Side-chain replacements in a minibinder against HxsD

The starting design was an 88-residue helical minibinder that laid its second and third helices along a helical face of HxsD, a His-Xaa-Ser system protein from Pseudomonadota.

Target sequence: MGTETAVTFDANVFSLETVKRALYRCSDQSQFDITSEGGAITVTFSAIDPDGLADKIRNEVLDQDLRDTLSKETANVRTLILANAFSDTGLIR

Starting binder: SEAEREAYKEKVRETFAAFDELIEKAEKMEAKNPEALKEVIETAKRVRSSFGKYFEGKGGIEAADPKRAYDIASENLAEFKMELEVLA

In silico complex, binder last:
Amino acid sequence: MGTETAVTFDANVFSLETVKRALYRCSDQSQFDITSEGGAITVTFSAIDPDGLADKIRNEVLDQDLRDTLSKETANVRTLILANAFSDTGLIR
Amino acid sequence: SEAEREAYKEKVRETFAAFDELIEKAEKMEAKNPEALKEVIETAKRVRSSFGKYFEGKGGIEAADPKRAYDIASENLAEFKMELEVLA
Repeated sequence: MGTETAVTFDANVFSLETVKRALYRCSDQSQFDITSEGGAITVTFSAIDPDGLADKIRNEVLDQDLRDTLSKETANVRTLILANAFSDTGLIR
Repeated sequence: SEAEREAYKEKVRETFAAFDELIEKAEKMEAKNPEALKEVIETAKRVRSSFGKYFEGKGGIEAADPKRAYDIASENLAEFKMELEVLA
């Protein structure tokens, strides 16, 4: 007899994949329905403490988005550093 | 606890300051591969900017767990230090 609640994210700020990965970390607490339309990603769920779970979802999406952003921003440097290290040893040509 | 949260918020700010200081030092550094050094510095600036935005709240959402923010920021600062050591 939980209350059905929705949390929305701006699709121009957060990607659907980011939201999905964040919800995976919350999957033990509820069943989630995700819709994406009109520039909004909407997560719908039922919970006994809907405000508490909504706050957790918002925090997990923000945290996942930071991880995804940093992964993209650092990818080229990681490759560059490896190539630099192996170039001194002759392993990468 | 609230005191622990406030302590970690201060650690995050200290990590931001350390990032800024290290970027300034790196811009004066001489390296065998200056193009690689340039890319590392530019990437560090983007990473630093991303942390600032996330610490201030993104999409109207503020980070509720400053310890986690500190862990991620300190890991990235350590990585930046290692990258500079490799290029030195």

Helix 2 followed a hydrophobic stripe from target Leu80 past Val77, Leu70 and Leu66 to Leu62. From helix 3, Arg68 formed salt bridges with target Glu60 and Asp63, while the C-terminal end covered target Ile81. All structures and changes in binding described here were computed, not measured. Each mutant was built on the best design so far, the baseline.

The first mutant was T43W+A64L. Thr43 in helix 2 lay against target Thr74 and Val77, and loop residue Ala64 grazed target Asn59. Grafting in the pair left the predicted grip about the same. Trp43 added target Glu73 and a hydrogen bond to Thr74, and Leu64 reached target Leu62 and Asp63. These contacts brought no evident net benefit, and neither replacement was kept.

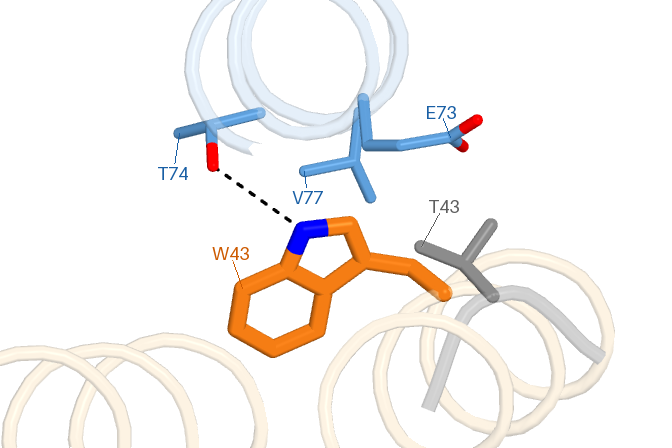
T43W beside target Glu73, Thr74 and Val77, with the old side chain gray, the new one orange and the target blue. Throughout, dashed lines are the polar contacts of just the one model drawn; the text goes by what most predictions agree on, which may be fewer bonds.

A36F+E83K changed Ala36 in helix 2, which touched target Leu80, and Glu83 in helix 3, which rested on target Val77 and Ile81. The binding outlook was strongly negative. No reliable pose emerged, so neither the added bulk nor the charge reversal could be singled out.

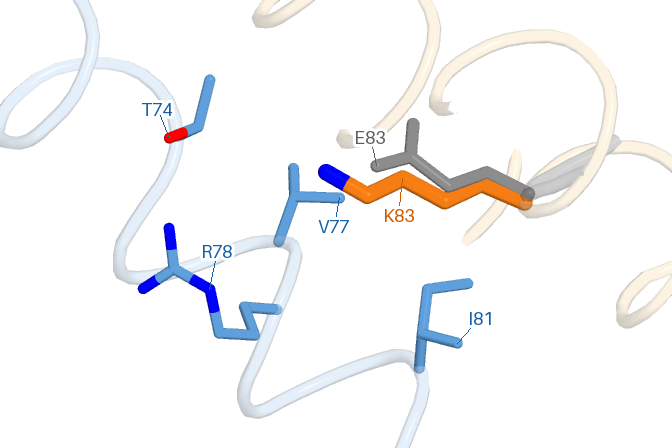
E83K, laid onto the earlier pose, near target Thr74, Val77, Arg78 and Ile81.

V40M+R46G altered helix 2, where Val40 met target Val77 and Arg46 brushed target Glu73. When both were introduced, the complex was predicted to be weaker. Its geometry was uncertain, though glycine may have destabilized the helix or methionine fitted poorly.

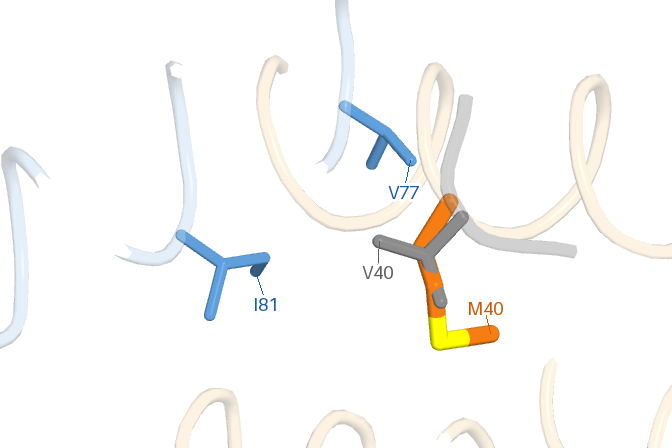
V40M near target Val77 and Ile81.

N33D+S50I replaced loop residue Asn33, at the edge of target Asn84, and Ser50 in helix 2, which hydrogen-bonded to target Glu73. The pair improved the modelled grip and entered the baseline. Asp33 stayed peripheral, while Ile50 settled against target Thr69, Leu70 and Glu73. Binder Arg46 gained a salt bridge to that glutamate, and Met82 reached target Ile81. Covering more of the hydrophobic stripe was a plausible cause, although the replacements were not tested separately.

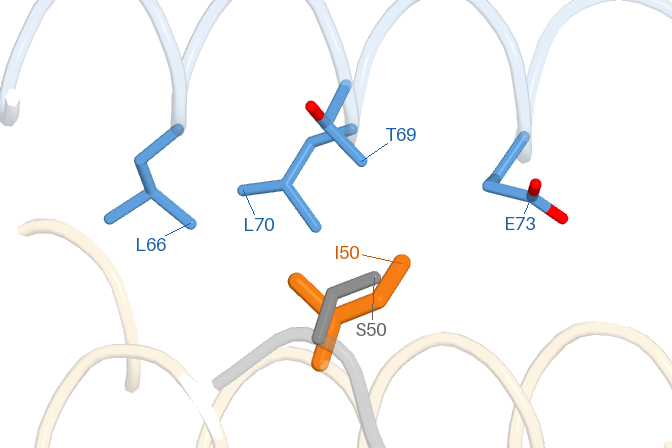
S50I among target Leu66, Thr69, Leu70 and Glu73.

E83Y put an aromatic ring in place of the glutamate lying on target Val77 and Ile81. The outlook for binding was neutral, and the baseline stood. Tyrosine kept both partners, but binder Val40 and Met82 lost their contacts with them, perhaps cancelling any gain.

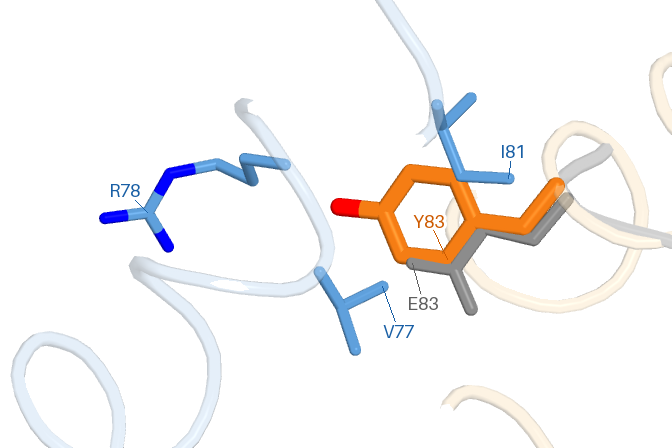
E83Y beside target Val77, Arg78 and Ile81.

K58L+I61E changed the loop after helix 2, where Lys58 had no steady partner and Ile61 touched target Leu62. With these in place, the computed complex was weaker. Neither new residue engaged the target, and binder Tyr54 lost target Leu62 and its hydrogen bond to Thr69. A carboxylate was probably a poor neighbor for that leucine, though Leu58 may have contributed.

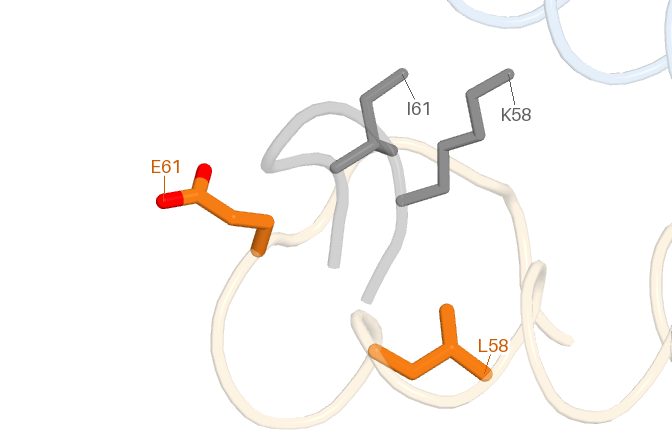
I61E and K58L, with the old binder laid onto the new pose and no target residue close enough to draw.

R46H exchanged the arginine paired with target Glu73. It loosened the predicted grip. Histidine still hydrogen-bonded to the glutamate, but a shorter, mostly neutral side chain presumably could not stand in for the salt bridge.

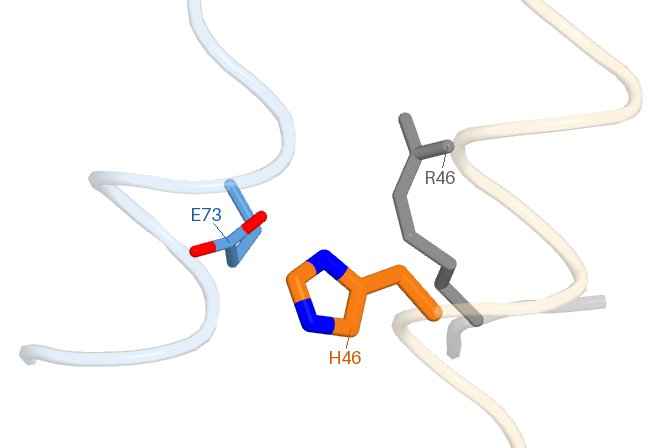
R46H facing target Glu73.

T43V+V86L replaced Thr43, on target Thr74 and Val77, and Val86 in helix 3, on target Ile81, Asn84 and Ala85. The predicted effect on binding was strongly negative. Val43 kept both partners, whereas Leu86 held only target Ile81, which binder Met82 no longer reached. Either a poorer fit at the helix end or loss of the threonine hydroxyl could have been responsible.

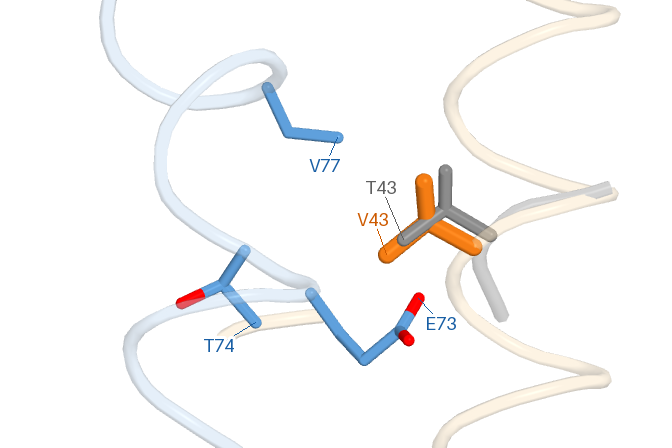
T43V beside target Glu73, Thr74 and Val77.

D33T+V40W changed Asp33, barely in reach of target Asn84, and Val40, on target Val77. Once they were introduced, the modelled complex was weaker. Thr33 and Trp40 each lay against those respective partners, but binder Met82, Glu83 and Leu87 lost contacts as others formed nearby. The bulky indole may have displaced helix 3.

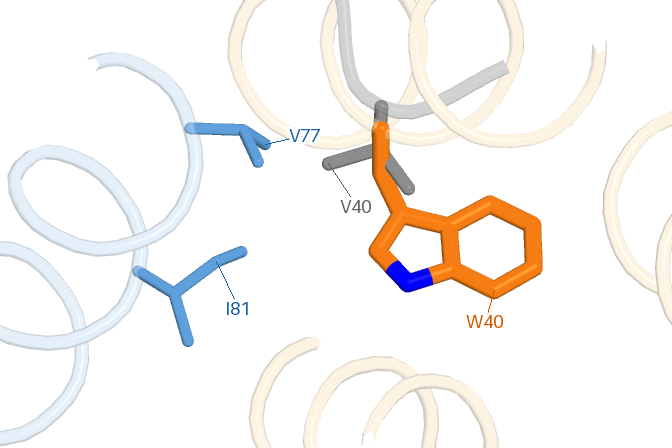
V40W near target Val77 and Ile81.

M82I replaced the helix 3 methionine that touched target Ile81. The expected grip was essentially unchanged, and methionine stayed. Ile82 made no lasting contact, suggesting that this interaction was worth little.

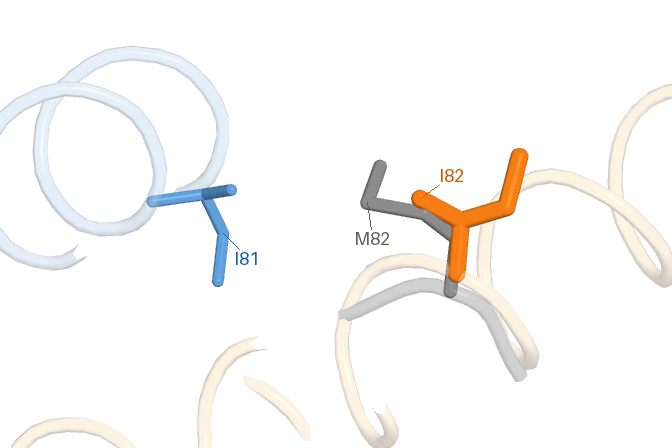
M82I near target Ile81.

F16L+E83Y combined a change at Phe16 in helix 1, off the interface, with one at Glu83, on target Val77 and Ile81. The binding outlook was neutral, and neither was kept. Leu16 remained out of contact and Tyr83 held the same partners. Binder Val40 and Met82 again lost contacts, possibly offsetting gains at Asp33 and Phe80.

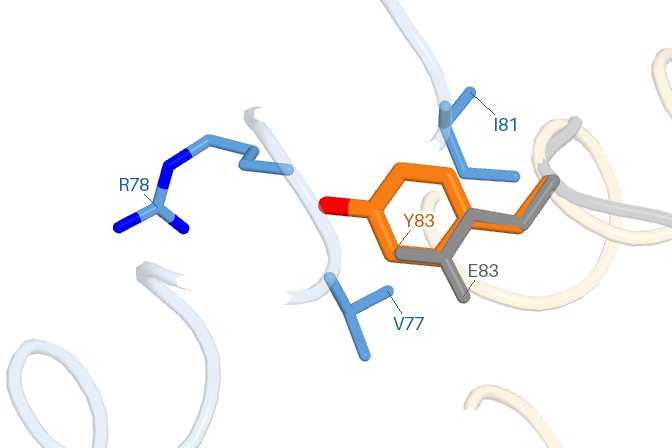
E83Y with target Val77, Arg78 and Ile81.

F51L+E83Y paired that same Glu83 replacement with one at Phe51 in helix 2, which then rested on target Leu70. With both introduced, the predicted complex was tighter, and this became the baseline. Leu51 lay against target Leu66, and Tyr83 covered target Val77 and Ile81. Since E83Y alone had been neutral, the gain probably needed the smaller, more flexible leucine, either by itself or together with the tyrosine.

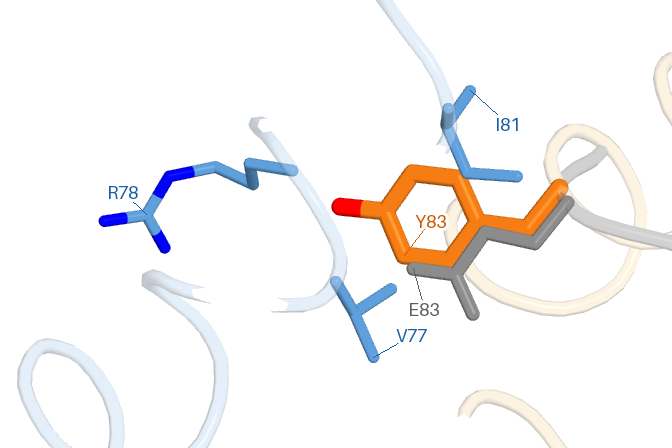
E83Y against target Val77, Arg78 and Ile81.

A64L, now alone, enlarged the loop alanine that grazed target Asn59. It improved the computed grip and was carried forward. Leu64 met target Leu62 and Asp63, and the backbone of binder Asp65 hydrogen-bonded to target Asn59, while binder Ile61 withdrew. Leucine apparently gave the loop a better hydrophobic anchor. Earlier, Trp43 or the different background may have masked this benefit.

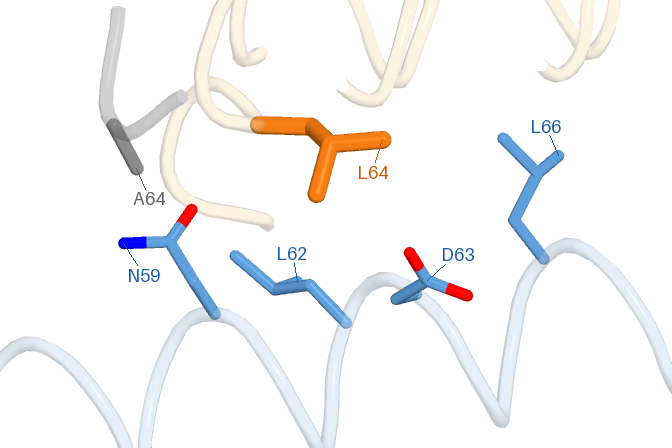
A64L near target Asn59, Leu62, Asp63 and Leu66, with the old binder laid onto the new pose.

L64V+L87T shortened Leu64, on target Leu62 and Asp63, and Leu87 in helix 3, on target Ile81 and Asn84. The outlook for binding was far worse. Val64 reached only target Asn59, Thr87 scarcely met target Ile81, and binder Val40 and Leu51 also lost contacts. Hydrophobic cover had probably been stripped from both ends of the interface at once.

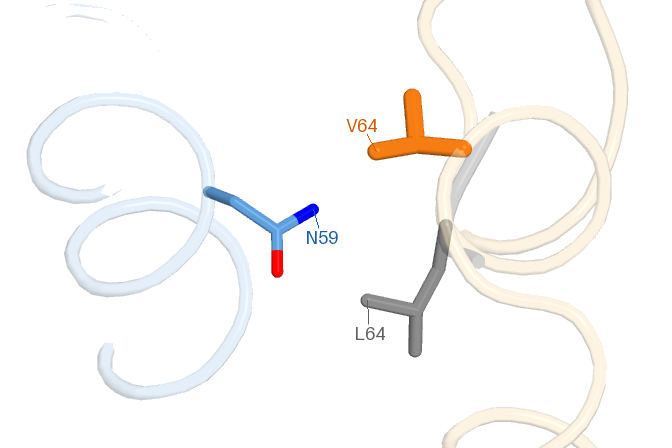
L64V near target Asn59, with the old binder laid onto the new pose.

A18G+A44L changed alanines in helices 1 and 2, neither in steady contact with the target. When they were replaced, the complex was predicted to be weaker. The new residues made no steady contact either, so the cause was likely indirect, perhaps a helix loosened by glycine or a core crowded by leucine.

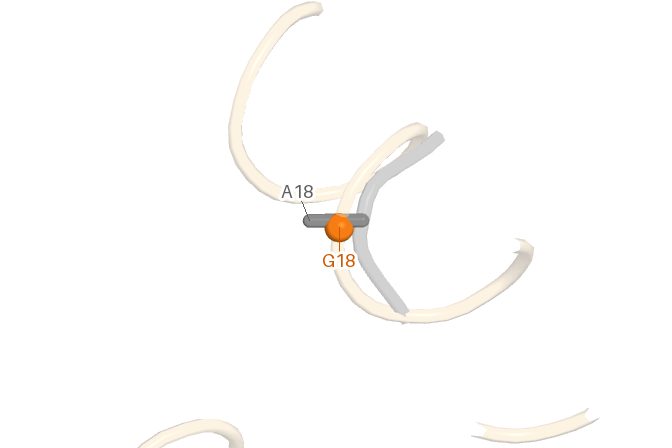
A18G, with no target residue close enough to draw.

N76Y+Y83F altered helix 3, where Asn76 brushed target Leu70 and Tyr83 covered target Val77 and Ile81. Grafting them on left the modelled grip much as it was, and the baseline stood. Tyr76 engaged target Leu70 and Thr74, and Phe83 added target Arg78. The contacts did not explain why this brought no gain.

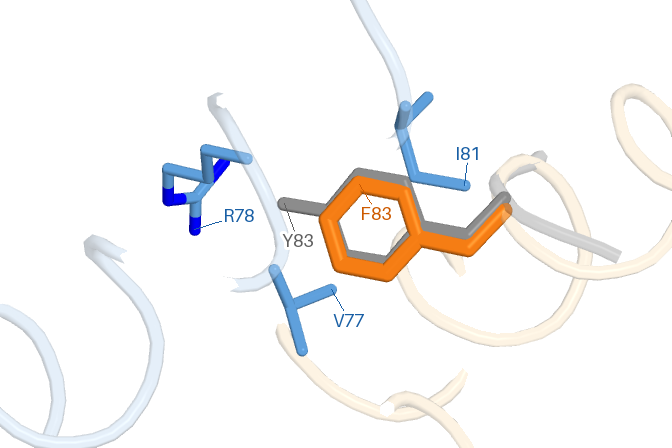
Y83F beside target Val77, Arg78 and Ile81.

Y54F removed the hydroxyl from a helix 2 tyrosine that lay across target Leu62, Asp65 and Leu66 and hydrogen-bonded to the aspartate. The predicted effect was neutral, and tyrosine stayed. Phe54 kept the packing, and binder Lys58 formed a salt bridge with target Asp65. Either the ring did most of the work or the lysine compensated.

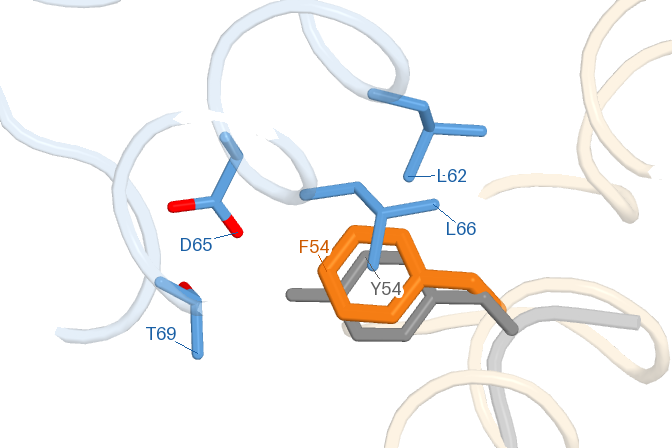
Y54F among target Leu62, Asp65, Leu66 and Thr69.

V47I+R68Y changed Val47 in helix 2, on target Leu70, and Arg68, which touched target Asn59 and paired with Glu60 and Asp63 but sat near the target's Arg25. With both introduced, the computed complex was about as tight, and neither was kept. Ile47 added target Glu73 and Thr74, while Tyr68 stayed against the acidic patch and hydrogen-bonded to target Glu60. Extra packing and relief of charge repulsion may have balanced the lost salt bridges.

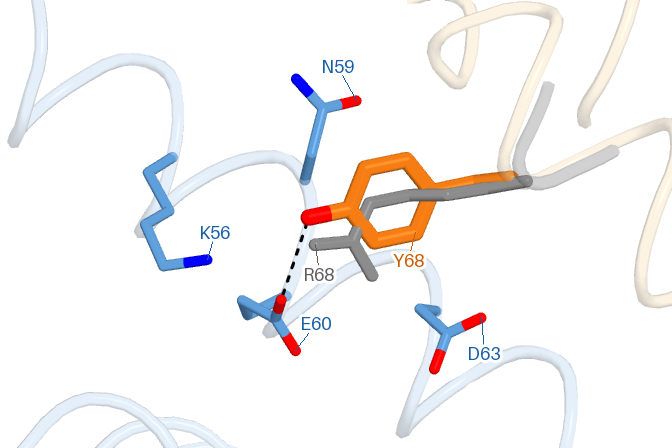
R68Y among target Lys56, Asn59, Glu60 and Asp63.

The best design carried N33D+S50I+F51L+A64L+E83Y. It was predicted to bind far better than the start, with a confidently modelled interface.

Final binder: SEAEREAYKEKVRETFAAFDELIEKAEKMEAKDPEALKEVIETAKRVRSILGKYFEGKGGIEALDPKRAYDIASENLAEFKMYLEVLA

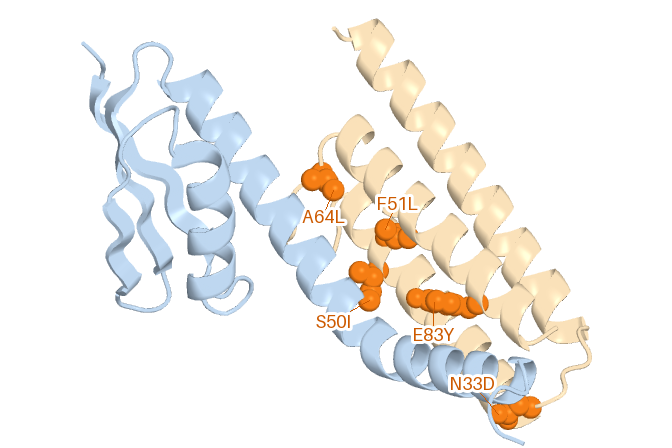
The final complex, with the target pale blue, the binder pale orange and side chains that differ from the start as orange spheres.

Overall, the predictions favored continuous, well-fitted hydrophobic cover of the target's stripe. Binder Leu64 and an aromatic ring at 54 covered the end around target Leu62, while Val47, Ile50 and Leu51 covered target Leu66 and Leu70. At the other end, binder Val40, Thr43, Val86 and Leu87 enclosed target Val77 and Ile81, with an aromatic ring tolerated at 83. Along the polar edge, the models preferred arginine at 46 opposite target Glu73, whereas the salt bridges of binder Arg68 appeared exchangeable.

The predictions disfavored shortening the leucines at binder positions 64 and 87, enlarging the valines at 40 and 86, placing charge at 61, combining Phe36 with Lys83, and putting glycine into helices. Those warnings all came from paired replacements, so individual blame remained uncertain. Additional contacts alone did not reliably improve predicted binding.